Designing a minibinder against a 4'-phosphopantetheinyl transferase domain

The target was a 4'-phosphopantetheinyl transferase domain-containing protein from Thermodesulfobacteriota. Its site comprised the exposed edge of a beta sheet, one face of that sheet, and nearby loops and helix. All structures and binding effects here were computed and would need experiments to confirm them.

Target sequence: MMADGIHPRCPILGGRDTAFCSVSHDRRYVIAVAGNEEIGVDVEMVSDRVLKARHCYMKEEEMTLTETSPLGLVQASTRVWSIKEGVAKATDRPLAESWKRVKVNDIGQNRSRLAVEGTRYVAFHDTVDDHIFTMVKRES

Starting binder, 77 residues: MRKKLSADELKPAHVLMFPVKEGMTEEEIDETVERFFKKIENGEAEYEEISESEDKLKLRLFGDDDEYVIHENFKLN

Modelled complex:
């Protein structure tokens, strides 16, 4: 059976306790996850498009983080955006709710730290070409 | 030499990455992802290792021409 293109979860592996799946893709890359933890994944091309509407998806403190990041404004902002996409998938909630519920506390090259309504989460990043891959999970 | 991906070895999750081939549809992407994870769950994901780094394993499934990357970022500091 073909999976729906819009649904944030895809049918996987029925009958297992571990049946969580998330997929993200763009024109060049696919990232997917399946397992026994809620993990959200996202792939984003680094571009200044994330700078539009920052007032919609960033808190004031996050704007400061991106503006002072040694990664540079666009790279750091892409990570904030990607983290919020990842959280929406990990929690199976609309993205606009993720913008409100998530507070990014630290942005790093390979790791970022955040809270979702006070609960600690961690984001892992990988970079291939001009694309950032983000994997977000609840901190153990 | 054949190796096998085990669902237990990739806990808590299997993170799969691969490039989109020219002309690949969204349906083909979804089917590829589903087939890959189904093979892992069924114990049928035999593979040849292409390369391995600290947080990534590049591989080719036996009987498949496509290359995949498994990301183990959650286990590294």
């Amino acid at each position: 059976m073909m999976a729906d293109g819009i649904h944030p979860r895809c049918p996987i592996l029925g009958g297992r306790d571990t049946a969580f799946c998330s997929v993200s893709h763009d024109r060049r890359y696919v990232i997917a996850v399946a397992g026994n933890e809620e993990i959200g994944v996202d792939v984003e091309m680094v571009s200044d498009r994330v700078l539009k509407a920052r007032h919609c998806y960033m808190k004031e403190e996050e704007m400061t983080l991106t503006e002072t990041s040694p990664l540079g404004l666009v790279q750091a902002s892409t990570r904030v955006w990607s983290i919020k996409e990842g959280v929406a998938k990990a929690t199976d909630r609309p993205l606009a709710e993720s913008w409100k519920r998530v507070k990014v506390n630290d942005i790093g090259q390979n790791r970022s730290r955040l809270a979702v309504e006070g609960t600690r989460y961690v984001a892992f990043h990988d970079t291939v070409d001009d694309h950032i891959f983000t994997m977000v999970k609840r901190e153990s | 030499m054949r190796k096998k991906l085990s669902a237990d070895e990739l806990k808590p999750a299997h993170v799969l990455m691969f490039p989109v081939k020219e002309g690949m549809t969204e349906e083909e992407i979804d089917e590829t992802v589903e087939r890959f994870f189904k093979k892992i769950e069924n114990g049928e994901a035999e593979y040849e290792e292409i390369s391995e780094s600290e947080d990534k394993l590049k591989l080719r499934l036996f009987g498949d021409d496509d290359e995949y990357v498994i990301h183990e970022n959650f286990k590294l500091n």

The binder's first strand paired with the target's edge strand through backbone hydrogen bonds to V30, A32 and A34. Each step mutated the baseline, the best design up to that point.

The first step changed V to T at position 33, and the model predicted greatly impaired binding. This valine in the binder's first helix had rested against target A32, whereas threonine only grazed target V23, V30 and A32. The two are similar in size, so placing a hydroxyl among nonpolar groups was the likely cost.

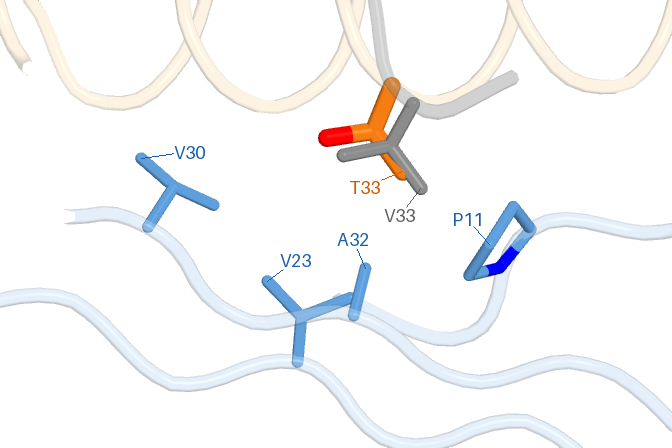
V to T at binder position 33 near target V23, V30 and A32, with the old side chain gray, the new one orange and target residues blue. The close-ups each come from a single predicted structure, whose polar contacts are dashed; the discussion ignores those that don't recur across predictions.

F to N at position 18 was flagged for a large possible affinity loss. In the pairing strand, phenylalanine had both packed against target V30 and hydrogen bonded to its backbone. With asparagine, no reliable complex emerged. Asparagine can make the same backbone bonds, which suggested that the nonpolar ring mattered.

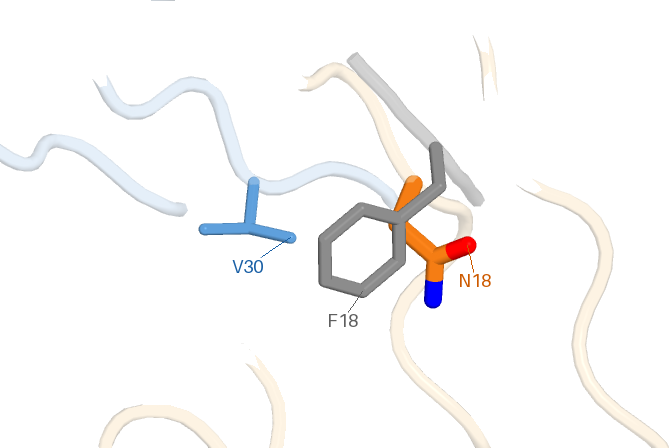
F to N at binder position 18, with target V30.

Next came E to M at position 27 with F to L at position 37, a pair predicted to bind far worse than the baseline. Both sat in the first helix, where E27 had brushed target M2 and F37 had covered target L13, A32, V33 and A34. The mutant could not be placed with confidence. Leucine may have been too small for that patch, although this step alone could not separate the mutations.

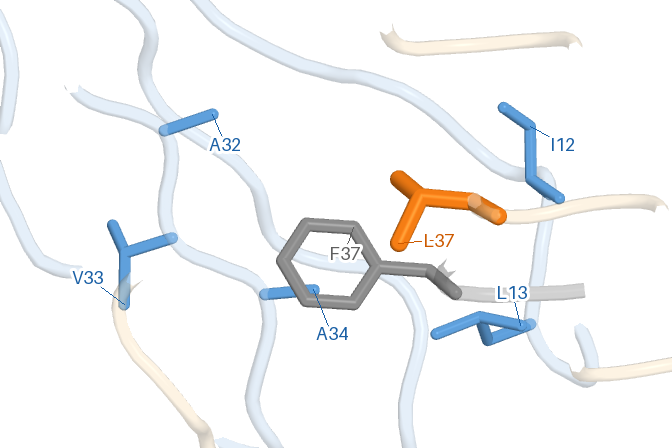
F to L at binder position 37, with target L13 and A32 to A34.

For K to N at position 11, the model reported impaired binding. The loop lysine had hardly reached target N36, while asparagine formed a hydrogen bond to it. The contacts did not explain the loss, and showed that an extra hydrogen bond need not improve a design.

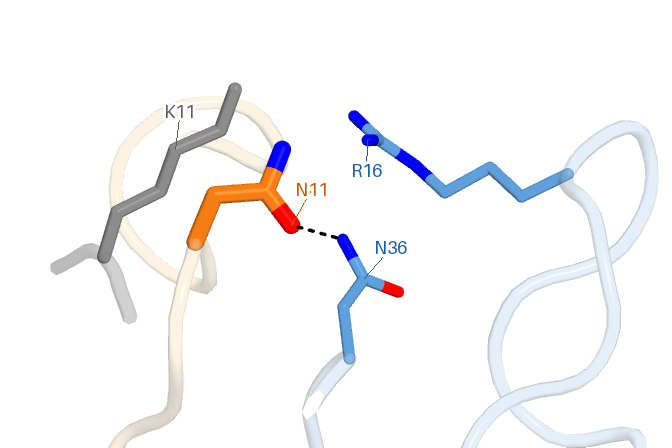
K to N at binder position 11, with target R16 and N36.

Changing F to Y at position 37 raised a flag for a possible affinity loss. Tyrosine kept target A34 and reached target P11, but left target L13, A32 and V33. Its hydroxyl probably shifted the ring off the nonpolar patch, and new contacts elsewhere did not compensate.

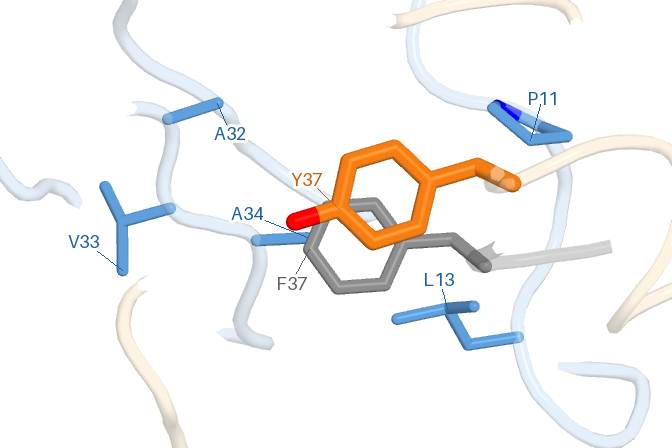
F to Y at binder position 37, with target P11, L13 and A32 to A34.

F to Y at position 37 together with N to A at position 73 was predicted to bind about as well as the baseline. This time tyrosine lay against target I12 and A34 and hydrogen bonded to the target backbone at A32 and A34. Alanine gave up the loop asparagine's contact with target F124, while binder D55 and K58 gained salt bridges to target R111 and D126, respectively. Comparison with the previous step suggested that alanine offset the cost of tyrosine, perhaps indirectly.

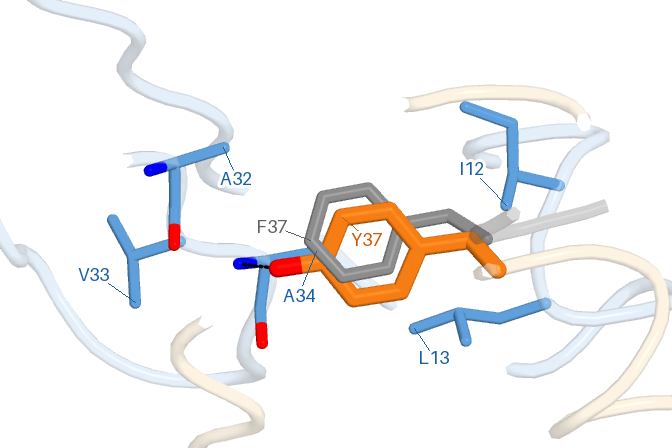
F to Y at binder position 37, with target I12, L13 and A32 to A34.

The model returned essentially unaltered binding for E to M at position 27 alone. Glutamate's faint contact with target M2 disappeared, and methionine found no lasting partner. This tolerance pointed to leucine at position 37 as the likely cause of the earlier pair's loss.

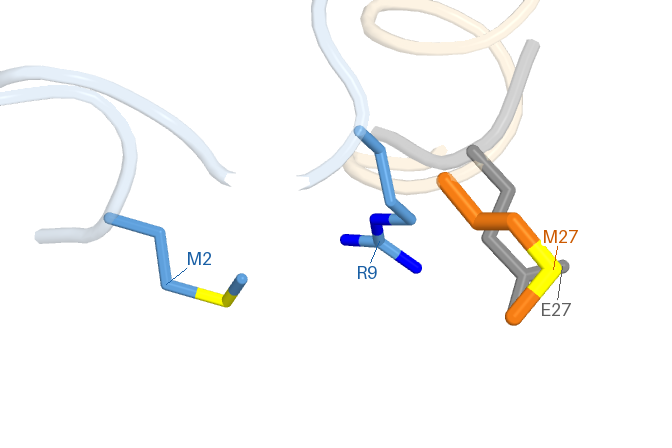
E to M at binder position 27, with target M2 and R9.

E to M at position 26 was flagged as a possible affinity loss. Both side chains at this first-helix position packed against target H25, so the contacts offered no clear explanation. A carboxylate may simply have suited the histidine's polar surroundings better.

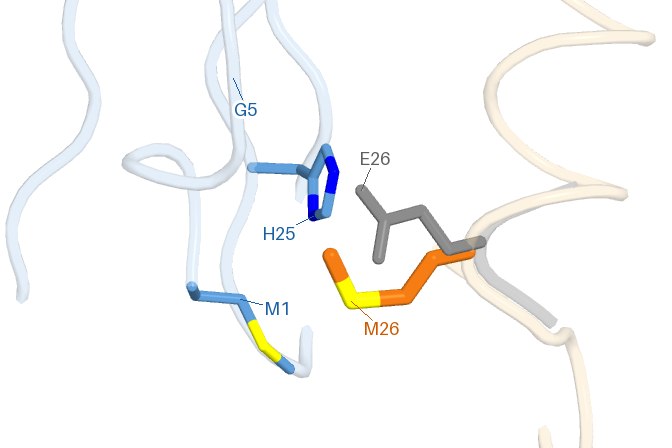
E to M at binder position 26, with target M1, G5 and H25.

N to I at position 73 was predicted to bind better than the baseline. Asparagine had touched target F124, yet isoleucine made no persistent target contact in this model. Elsewhere, binder D55 gained a hydrogen bond to target N110 and a salt bridge to target R111, while binder V15 and H71 each lost a contact. The benefit may have come from a shift in how the binder sat. This design became the baseline.

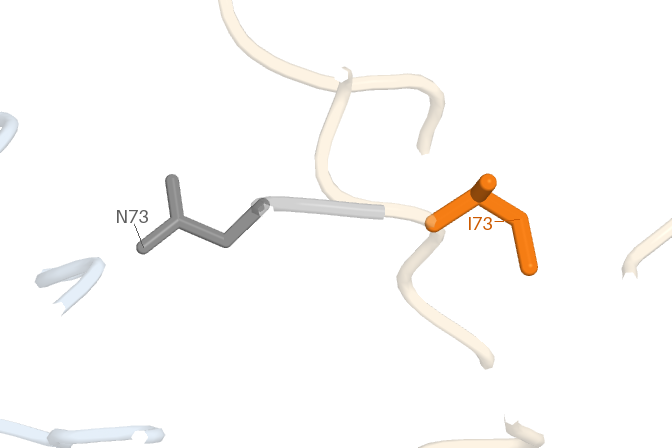
N to I at binder position 73, with the old binder laid onto the new pose and no target residue close enough to draw.

For V to Q at position 20 with I to Y at position 29, the model predicted severely impaired binding. V20, just past the pairing strand, had nestled against target R27, R28 and Y29 and made a backbone hydrogen bond with R28. I29, in the first helix, had met target H25 and V30. No trustworthy binding arrangement was found for the mutant. Added polarity or bulk could have disrupted this corner, but neither mutation was tested alone.

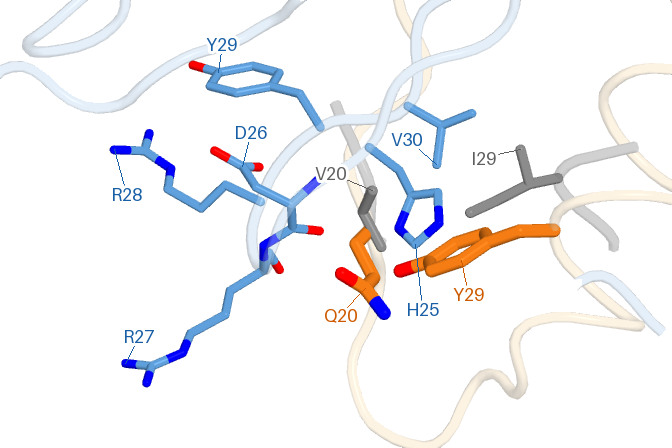
V to Q at binder position 20 and I to Y at position 29, with target H25 through V30.

L to G at position 10 earned a flag for a possible affinity gain. Neither residue in this loop held a steady contact with the target. However, binder V15 and H71 now packed against target M135, and binder I73 reached target F124, while the contacts with target N110 and that of binder E41 with target L13 were lost. Glycine's flexibility may have let the adjoining strand settle differently. The mutation joined I73 in the baseline.

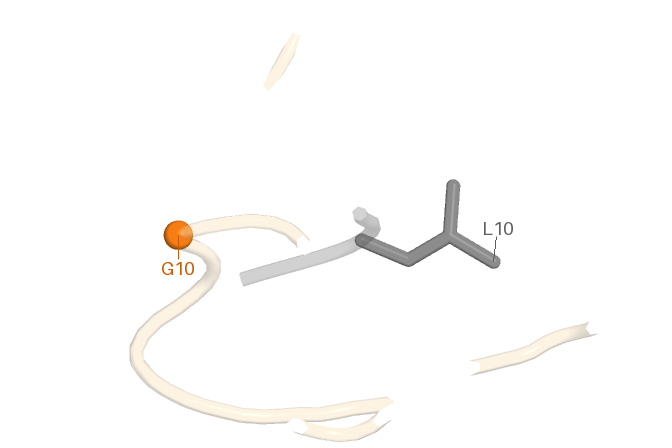
L to G at binder position 10, with the old binder laid onto the new pose and no target residue close enough to draw.

Against that baseline, I to V at position 40 was expected to bind far worse. Neither side chain in the first helix engaged the target steadily, and the only contact gained was between binder K38 and target I12. The interface did not account for the loss, though removing a methyl group might have loosened the binder's own core.

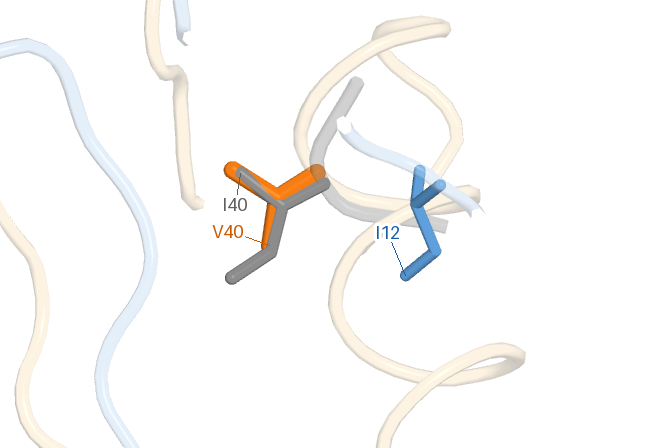
I to V at binder position 40, with target I12.

The model predicted improved binding for H to Y at position 71 with E to K at position 72. Histidine, in the fourth strand, had packed against target D126 and M135. Tyrosine kept both, added target I31 and hydrogen bonded to D126, a plausible fit for a spot where nonpolar surface meets a carboxylate. Loop position 72 had no stable target partner before or after. The contacts favored tyrosine as the explanation, but the mutations were not separated, and both entered the baseline.

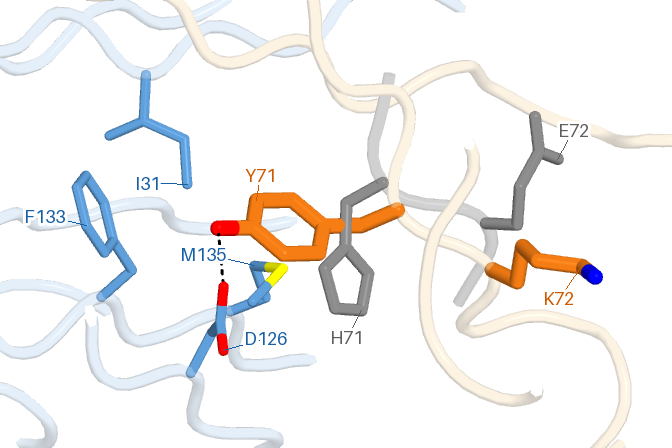
H to Y at binder position 71 and E to K at position 72, with target I31, D126, F133 and M135.

L to F at position 16 with K to R at position 56 was flagged for a possible affinity loss. In the pairing strand, phenylalanine preserved the backbone bond to target A32 and added packing there. In the third strand, arginine preserved the salt bridge to target D126 but lost lysine's packing against it. Either larger side chain could have been a poorer fit.

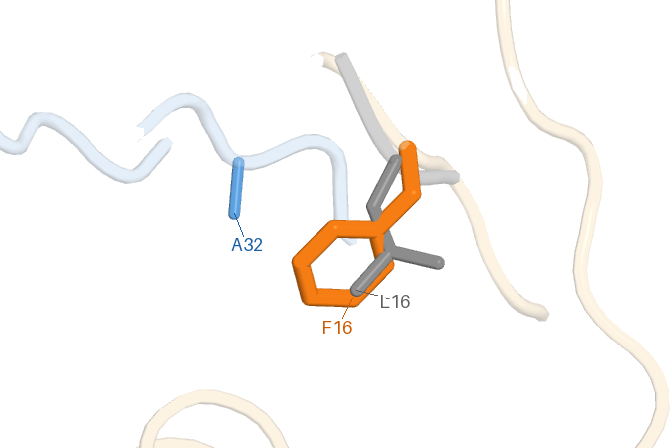
L to F at binder position 16, with target A32.

F to Y at position 18 with I to G at position 73 was predicted to bind far worse than the baseline. Tyrosine retained both interactions with target V30. I73 had by now come to lie against target I39, F124 and M135, and glycine lost all three, although binder F74 moved onto the latter two. Backbone bonds from binder P12 and H14 to target N36 and A34 also vanished. Lost packing at position 73 was a plausible cause, but the new hydroxyl could have contributed.

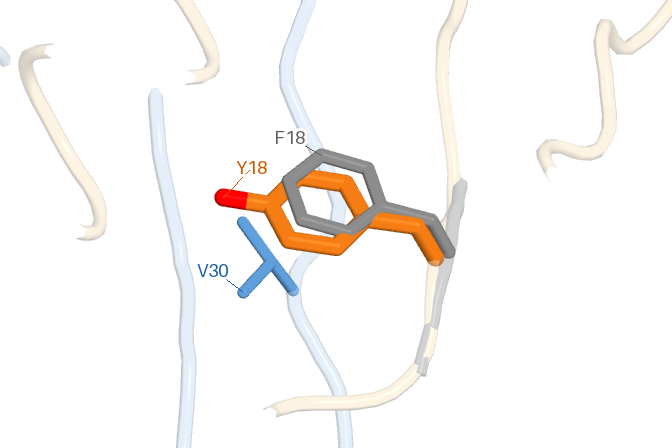
F to Y at binder position 18, with target V30.

For E to Q at position 34, modelled binding was about unchanged. This first-helix residue traded a contact with target I12 for one with target P11, suggesting that its charge mattered little. The baseline kept glutamate.

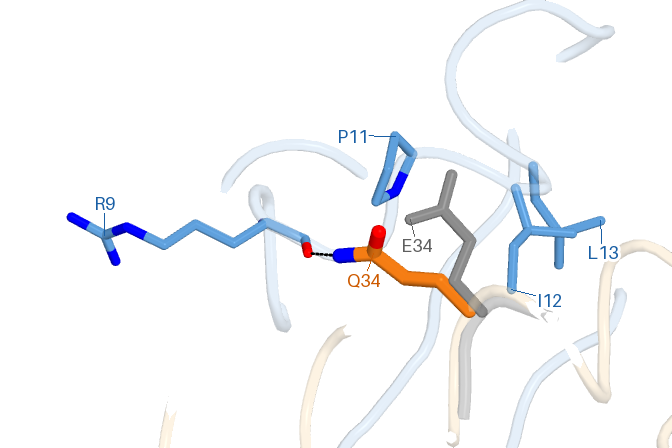
E to Q at binder position 34, with target P11 and I12.

Y to H at position 71 with I to N at position 73 drew a flag for a large possible affinity loss. Both restored starting residues. Histidine still packed against and hydrogen bonded to target D126, but lost target I31 and M135, while asparagine lost all of isoleucine's contacts. Binder F74 again shifted onto target F124 and M135 without rescuing the design. Together, the reversions suggested that nonpolar coverage of this sheet face mattered.

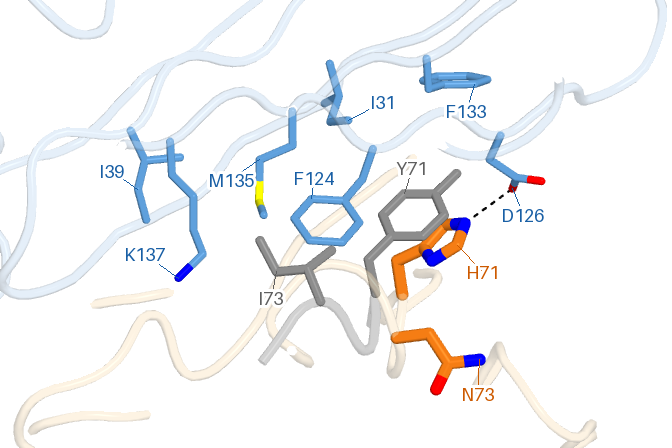
Y to H at binder position 71 and I to N at position 73, with target I31, I39, F124, D126 and M135.

The best design therefore carried G10, Y71, K72 and I73. It was predicted to bind far better than the starting binder, with a confidently modelled interface.

Final binder: MRKKLSADEGKPAHVLMFPVKEGMTEEEIDETVERFFKKIENGEAEYEEISESEDKLKLRLFGDDDEYVIYKIFKLN

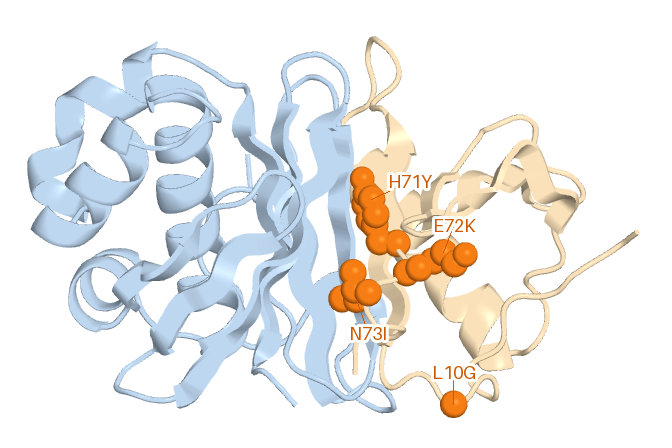
The final complex, with the target pale blue, the binder pale orange and side chains that differ from the start as orange spheres.

For this target, the predictions favored a binder strand paired with target V30 to A34 and flanked by nonpolar packing. On one side, binder F18 and I29 covered target V30, binder V33 met target A32, and binder F37 spanned target L13 and A32 to A34. On the other, binder Y71 and I73 covered target I31, I39, F124 and M135, while Y71's hydroxyl and binder K56 engaged target D126. The predictions also favored glycine at binder position 10, glutamate at 26 and isoleucine at 40, for less evident reasons, and tolerated the single mutations at 27 and 34. They argued against asparagine at 11, small polar residues at 18 and 33, replacing F37 on its own with tyrosine or probably leucine, and stripping nonpolar bulk from 71 and 73 together.